# A nanobody against a DUF7831 domain-containing protein

The target, a DUF7831 domain-containing protein or a domain of it: MTVIYQKFIFRSDLQANPEIKYLFGDNLVRTGYGGQAKEMRDEPNAIGVATKRTPSNRPGEFFSDDDFEANCAVIDNDLKVAFEHRRKGGILVIPADGLGTGLSELPQRAPRTNAYLVERLEELALMAPEHII

The starting nanobody: EVQLVESGGGLVQPGGSLTLSCAASGSSVSNYAAAWYRQAPGKKRELVAGIFRSGNTLYMDSVKGRFTISRDNAKNSVYLQMNSLRAEDTAVYYCAALERLSSGYAVFYWGQGTLVTVSS

Numbering is sequential along each chain and follows no antibody scheme. All structures and binding outcomes here are computed rather than measured.

The site includes a helical stretch of the target, where acidic Glu119, Glu122 and Glu123 lie beside hydrophobic Leu126. The binder's CDR2, the second of its three variable loops, faces these glutamates, while its framework residues Tyr37 and Leu47 meet Leu126. CDR3 reaches the target's Tyr5, on a strand, and Ala96 and Pro129, in loops.

Each variant is built from the incumbent, the best design so far, and compared with it.

## The helix and the loops around it

Under Ala35→Arg in CDR1 and Ser54→Lys in CDR2, predicted binding is far worse. In the incumbent, Ala35 grazes target Leu126 and Ser54 hydrogen-bonds to target Glu119. The variant cannot be placed reliably, so its contacts are unknown. Positive charges look attractive near an acidic helix, but these long side chains may lack room.

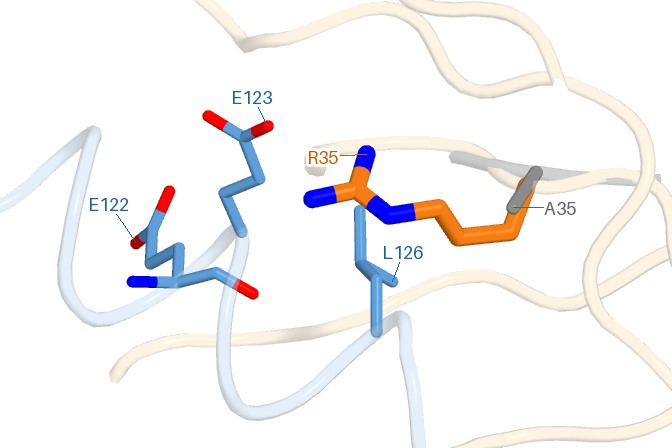
Ala35→Arg, laid onto the earlier pose near target Glu122, Glu123 and Leu126, with the old side chain gray, the new one orange and target residues blue. Only one of the repeated predictions is pictured each time, with dashes for its possible hydrogen bonds; some don't hold up in repeat predictions, and the text doesn't count them.

The variant with Ala33→Tyr in CDR1 and Leu98→Trp in CDR3, modelled with the target, is seemingly a far weaker binder. Ala33 lightly touches target Glu122, and Leu98 rests against target Leu126. No dependable pose emerges for the variant. Either large ring could crowd the helix, but their effects cannot be separated.

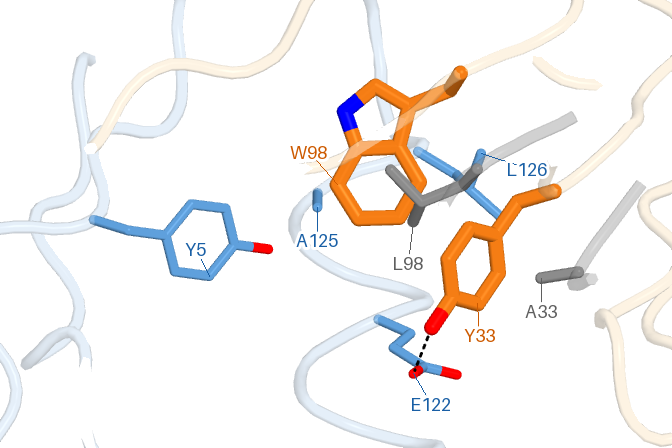
Leu98→Trp and Ala33→Tyr beside target Tyr5, Glu122, Ala125 and Leu126.

The predicted outcome for Arg53→His in CDR2 with Arg100→Leu in CDR3 is a loss against the incumbent. Arg53 forms a salt bridge with target Glu122, while Arg100 lies against target Tyr5 and hydrogen-bonds to the backbone of Ala96. The new arrangement is uncertain, though histidine is shorter and usually neutral, and leucine's side chain cannot donate a hydrogen bond.

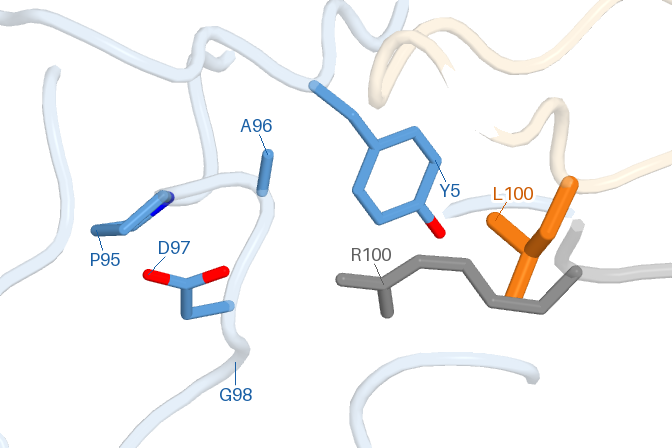
Arg100→Leu beside target Tyr5 and the stretch from Pro95 to Gly98.

In the mutant carrying Ala35→Leu and Ser54→Arg, computed binding is greatly diminished. Small residues facing target Leu126 and Glu119 again give way to larger ones, and again no trustworthy pose results. Changing the chemistry at position 35 does not rescue the pair, which suggests a size limit or a need for serine's hydrogen bond. The starting design remains the incumbent.

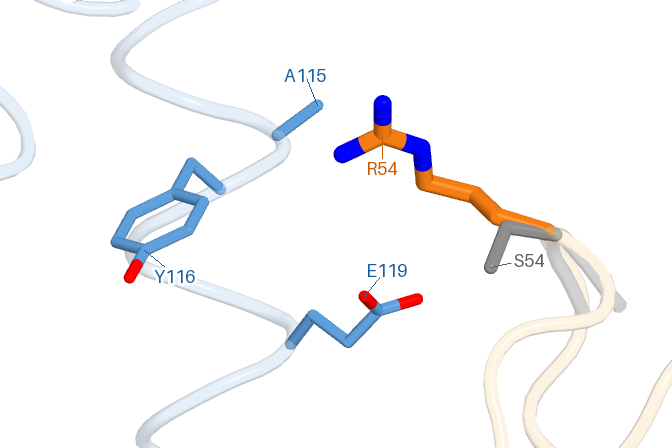
Ser54→Arg, laid onto the earlier pose near target Ala115, Tyr116 and Glu119.

## CDR3 and the target's strand

For Leu101→Gly in CDR3, the predicted verdict is an improved binder. Neither residue makes steady contact with the target, but their neighbours' contacts shift. Binder Leu98 gains packing against target Ala125, Arg100 against Ala96, and Tyr105 against Ile4, while Ala106 loses its packing against Tyr5. Glycine permits backbone angles that leucine disfavors, so it may let the loop settle differently. This variant becomes the incumbent.

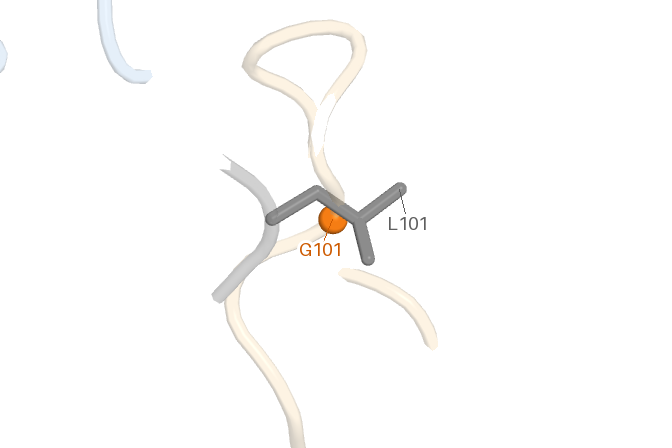
Leu101→Gly, with the old binder laid onto the new pose and no target residue close enough to draw.

Ala106→Asn in CDR3 seems to diminish predicted affinity sharply. In the incumbent, Ala106 makes a backbone-to-backbone hydrogen bond with target Val3, and the variant has no reliable placement. Asparagine has the same backbone groups, so the likely difficulty is fitting its larger, polar side chain where the chains approach so closely.

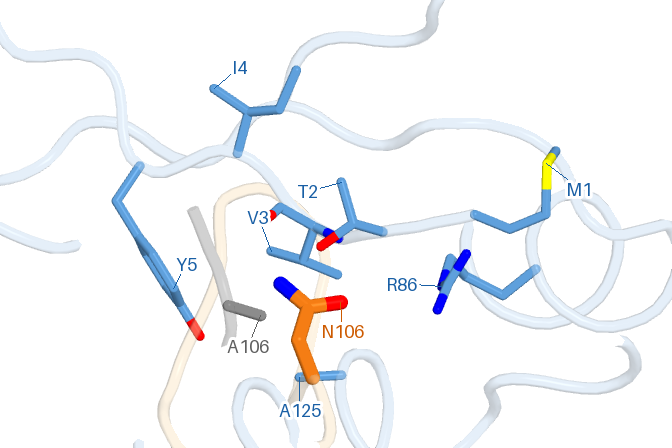
Ala106→Asn, laid onto the earlier pose near target residues including Val3, Ile4, Tyr5 and Ala125.

Under Ala33→Leu in CDR1 and Tyr105→Ile in CDR3, modelled binding is better. Where alanine only brushes target Glu122, Leu33 packs against both Glu122 and Leu126. Ile105 exchanges tyrosine's packing on target Ile4 for glancing contact with Thr2, Val3 and Ile4, and binder Arg100 stops packing against Ala96. Fuller coverage of the helix is a plausible explanation, although neither mutation is tested alone. Both are carried forward.

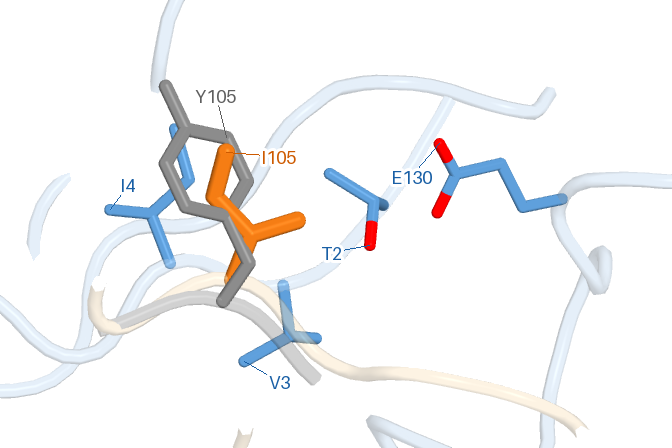
Tyr105→Ile beside target Thr2, Val3, Ile4 and Glu130.

## CDR1 and the surface from Glu122 to Pro129

The Val29→Ile variant, modelled in complex, is seemingly about the same as a binder. This CDR1 position has no persistent target contact with either side chain, so a conservative change has little to act on. The incumbent keeps valine.

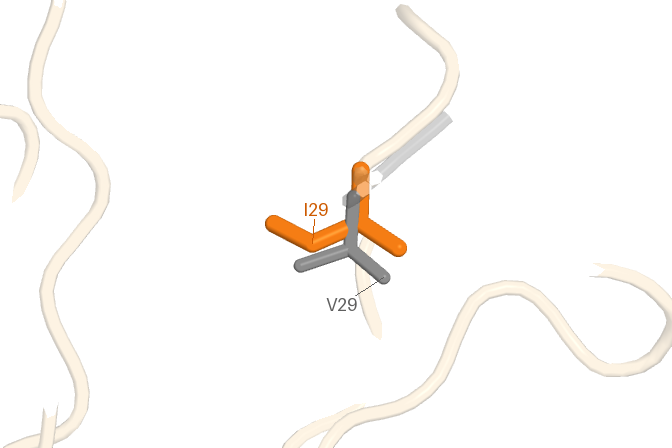
Val29→Ile, with no target residue near enough to be shown.

The computed outcome for Arg53→Tyr in CDR2 with Phe108→Leu in CDR3 is a loss. Tyr53 still lies against target Glu122 but cannot form the salt bridge. Phe108 covers target Leu126 and Pro129, whereas Leu108 only skims Leu126. Binder Arg100 also loses its contacts with Tyr5 and Ala96, a reminder that effects can spread beyond the mutated positions. The pair is dropped.

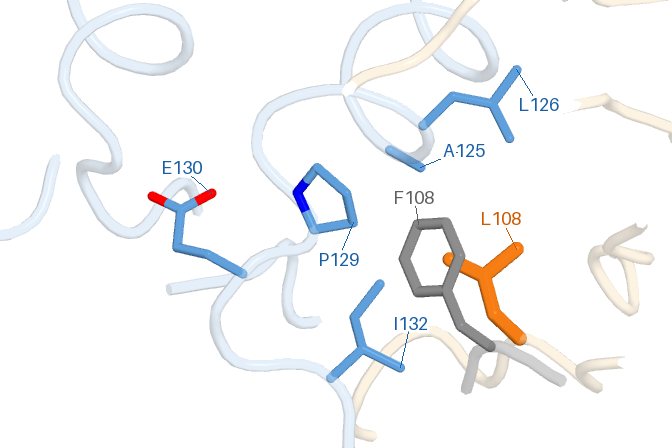
Phe108→Leu beside target Ala125, Leu126, Pro129, Glu130 and Ile132.

In the mutant combining Leu33→Val with Phe108→Leu, predicted binding is enhanced. The shorter Val33 retains packing against target Glu122 and Leu126, while Leu108 touches Leu126 and Pro129 more lightly than phenylalanine. These contacts do not explain the gain. Leucine is evidently tolerated at 108 here, which casts suspicion on Arg53→Tyr in the previous variant. Val33 and Leu108 both enter the incumbent.

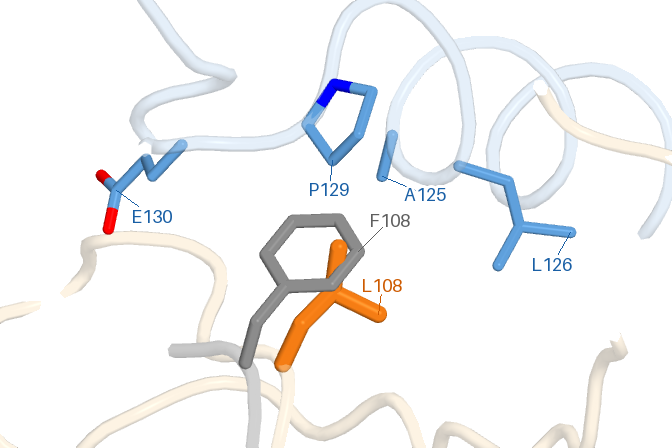
Phe108→Leu with target Ala125, Leu126, Pro129 and Glu130.

For Val33→Pro with Ile105→Leu, the predicted verdict is a severely impaired binder. Val33 sits against the target helix and Ile105 brushes target Thr2, Val3 and Ile4, but their replacements cannot be located with confidence. Proline restricts the backbone and removes its amide hydrogen, making it the more obvious suspect, though leucine's different branching could also matter.

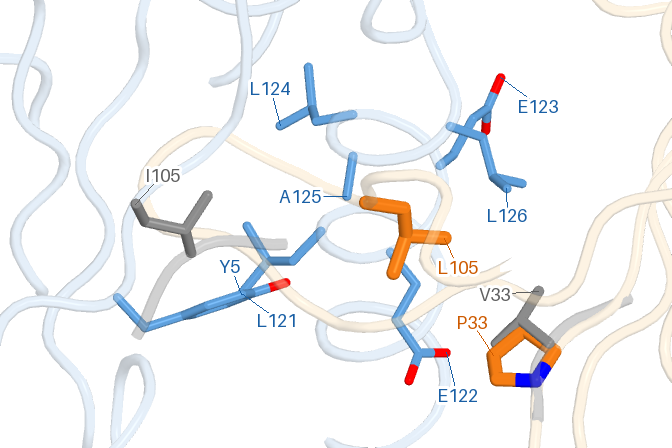
Ile105→Leu and Val33→Pro, laid onto the earlier pose near target Tyr5 and Leu121 through Leu126.

Asn31→Asp with Val33→Ile, both in CDR1, seems to diminish computed affinity. Position 31 has no steady target contact in either form, and Ile33 meets target Glu122 and Leu126 just as valine does. The contacts leave the loss unexplained. Added negative charge near an acidic surface and a subtly poorer fit at 33 are both possibilities. The incumbent stands.

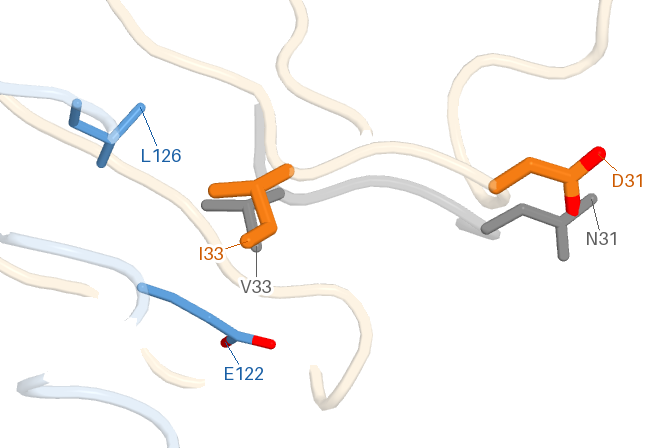
Val33→Ile and Asn31→Asp, shown with target Glu122 and Leu126.

## The strand and the glutamates

Under Arg100→Ile and Gly104→Met, both in CDR3, predicted binding is worse. Ile100 keeps the packing against target Tyr5 and adds Glu122, but loses the hydrogen bond to Ala96. Met104 preserves glycine's backbone hydrogen bond with Tyr5 and also rests against target Gln6. New contacts therefore need not mean a better design. The cost may lie in reduced loop flexibility or in isoleucine's fit.

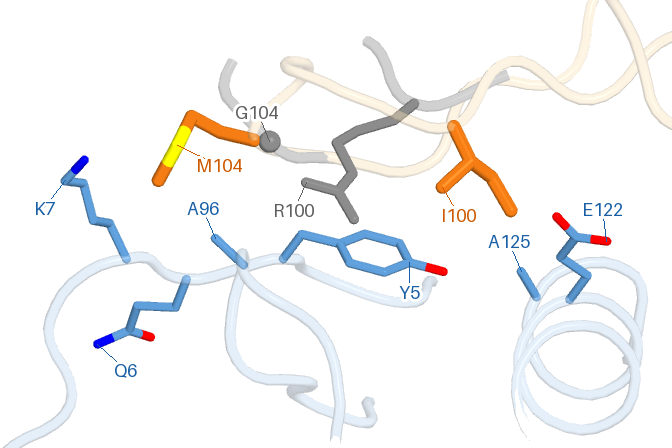
Gly104→Met and Arg100→Ile among target residues including Tyr5, Gln6, Ala96 and Glu122.

The Ala106→Lys variant, modelled with the target, is seemingly a much weaker binder. Ala106 now both packs against target Val3 and hydrogen-bonds to its backbone. Lys106 does neither and lies against Tyr5 instead. Together with the asparagine result, this single mutation suggests that pairing with the strand requires a small side chain here.

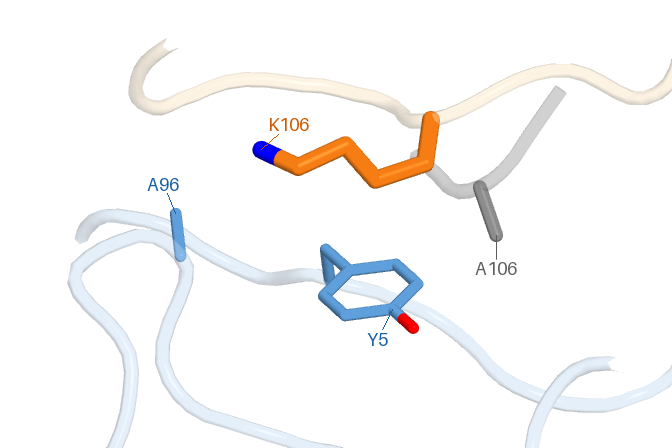
Ala106→Lys near target Tyr5 and Ala96, with the old binder laid onto the new pose.

The predicted outcome for Arg100→Ser with Leu108→Phe is roughly a wash against the incumbent. Ser100 gives up arginine's contacts with target Tyr5 and Ala96 and only grazes Glu122, while Phe108 restores packing against Leu126 and Pro129. The changes may offset each other, or each may matter little. Arg100 thus appears replaceable in this setting, but the incumbent stays.

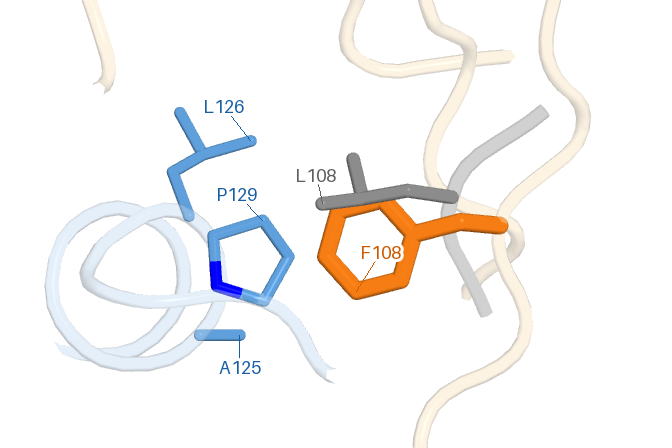
Leu108→Phe beside target Ala125, Leu126 and Pro129.

In the mutant with Arg53→Tyr and Gly104→Arg, modelled binding is strongly diminished. Tyr53 loses the salt bridge to target Glu122 and finds no lasting contact, while Arg104 retains the backbone bond to Tyr5. Binder Arg100 leaves Tyr5 and Ala96 to form its own salt bridge with Glu122. Both Tyr53 variants disturb Arg100, hinting that Arg53 helps organize the interface, although Arg104 may contribute to this loss.

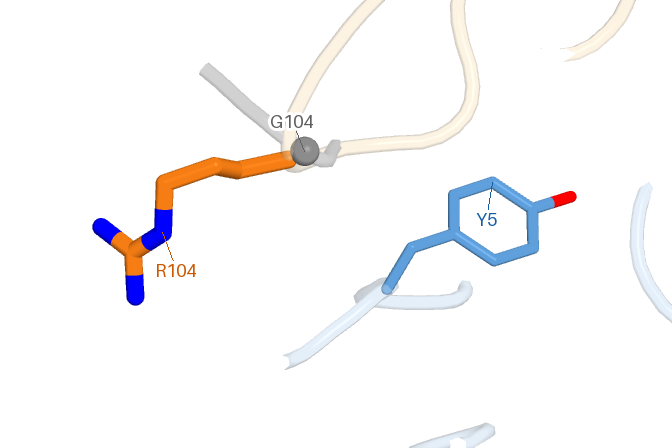
Gly104→Arg beside target Tyr5.

For Phe52→Glu in CDR2 with Ala106→Leu in CDR3, the computed verdict is a greatly impaired binder. The incumbent's Phe52 lies across target Glu119 and Glu122, and Ala106 pairs with Val3. The variant yields no convincing pose. A glutamate among glutamates would be expected to repel, and leucine again enlarges position 106, so either mutation could be responsible.

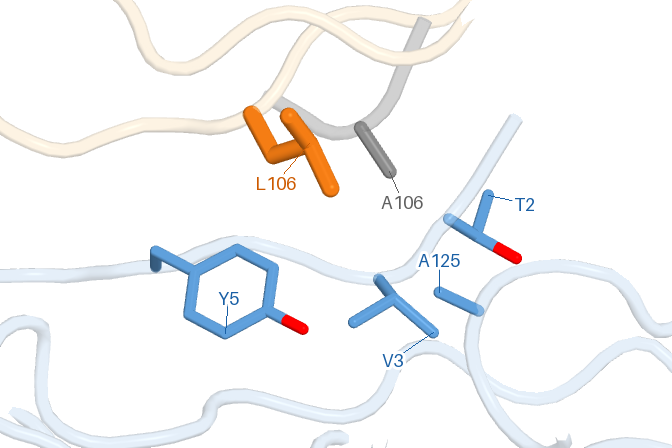
Ala106→Leu beside target Thr2, Val3, Tyr5 and Ala125.

Ser54→Met in CDR2 seems to reduce predicted affinity steeply. Serine's hydrogen bond to target Glu119 gives way to a faint touch from methionine, which has no hydroxyl to offer the carboxylate. Lysine and arginine here also accompany large losses, albeit in double mutants. A preference for a short hydrogen-bond donor would fit all three results.

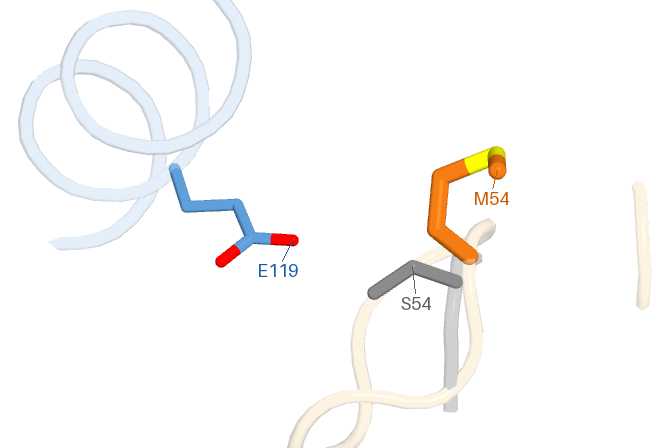
Ser54→Met beside target Glu119.

## The whole interface

The best design overall carries Ala33→Val, Leu101→Gly, Tyr105→Ile and Phe108→Leu. It is predicted to bind far better than the start, and its interface is modelled with confidence.

Its sequence: EVQLVESGGGLVQPGGSLTLSCAASGSSVSNYVAAWYRQAPGKKRELVAGIFRSGNTLYMDSVKGRFTISRDNAKNSVYLQMNSLRAEDTAVYYCAALERGSSGIAVLYWGQGTLVTVSS

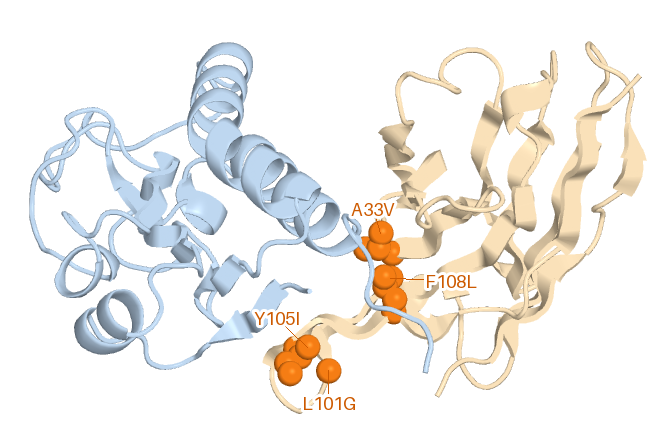
The whole final complex, with the target pale blue, the binder pale orange and side chains that differ from the start as orange spheres.

Around target Leu126, the predictions favor a hydrophobic surface of moderate bulk, supplied by binder Val33, Leu47 and Leu98. Framework Tyr37 hydrogen-bonds to the Leu126 backbone and joins Trp110 against target Pro129, though these framework positions are untested. Valine and leucine at 33 both appear in improved variants, whereas tyrosine, proline and isoleucine appear in poorer ones, always with a second mutation. Position 108 accommodates leucine or phenylalanine, and position 35 is safest left small.

At the target's glutamates, the predictions favor Arg53 paired with Glu122, short polar Ser54 and Asn56 bonded to Glu119, and packing from Phe52 and Leu58. They argue against long side chains at 54, even positive ones, and more tentatively against losing the charge at 53 or adding acidic residues nearby.

Along the target's strand, they favor close backbone pairing, with binder Gly104 against Tyr5 and Ala106 against Val3, apparently helped by Gly101. Arg100 links Tyr5 and Ala96 but does not seem essential. The clearest thing to avoid here is enlarging Ala106, since every variant that does so is predicted to bind far worse.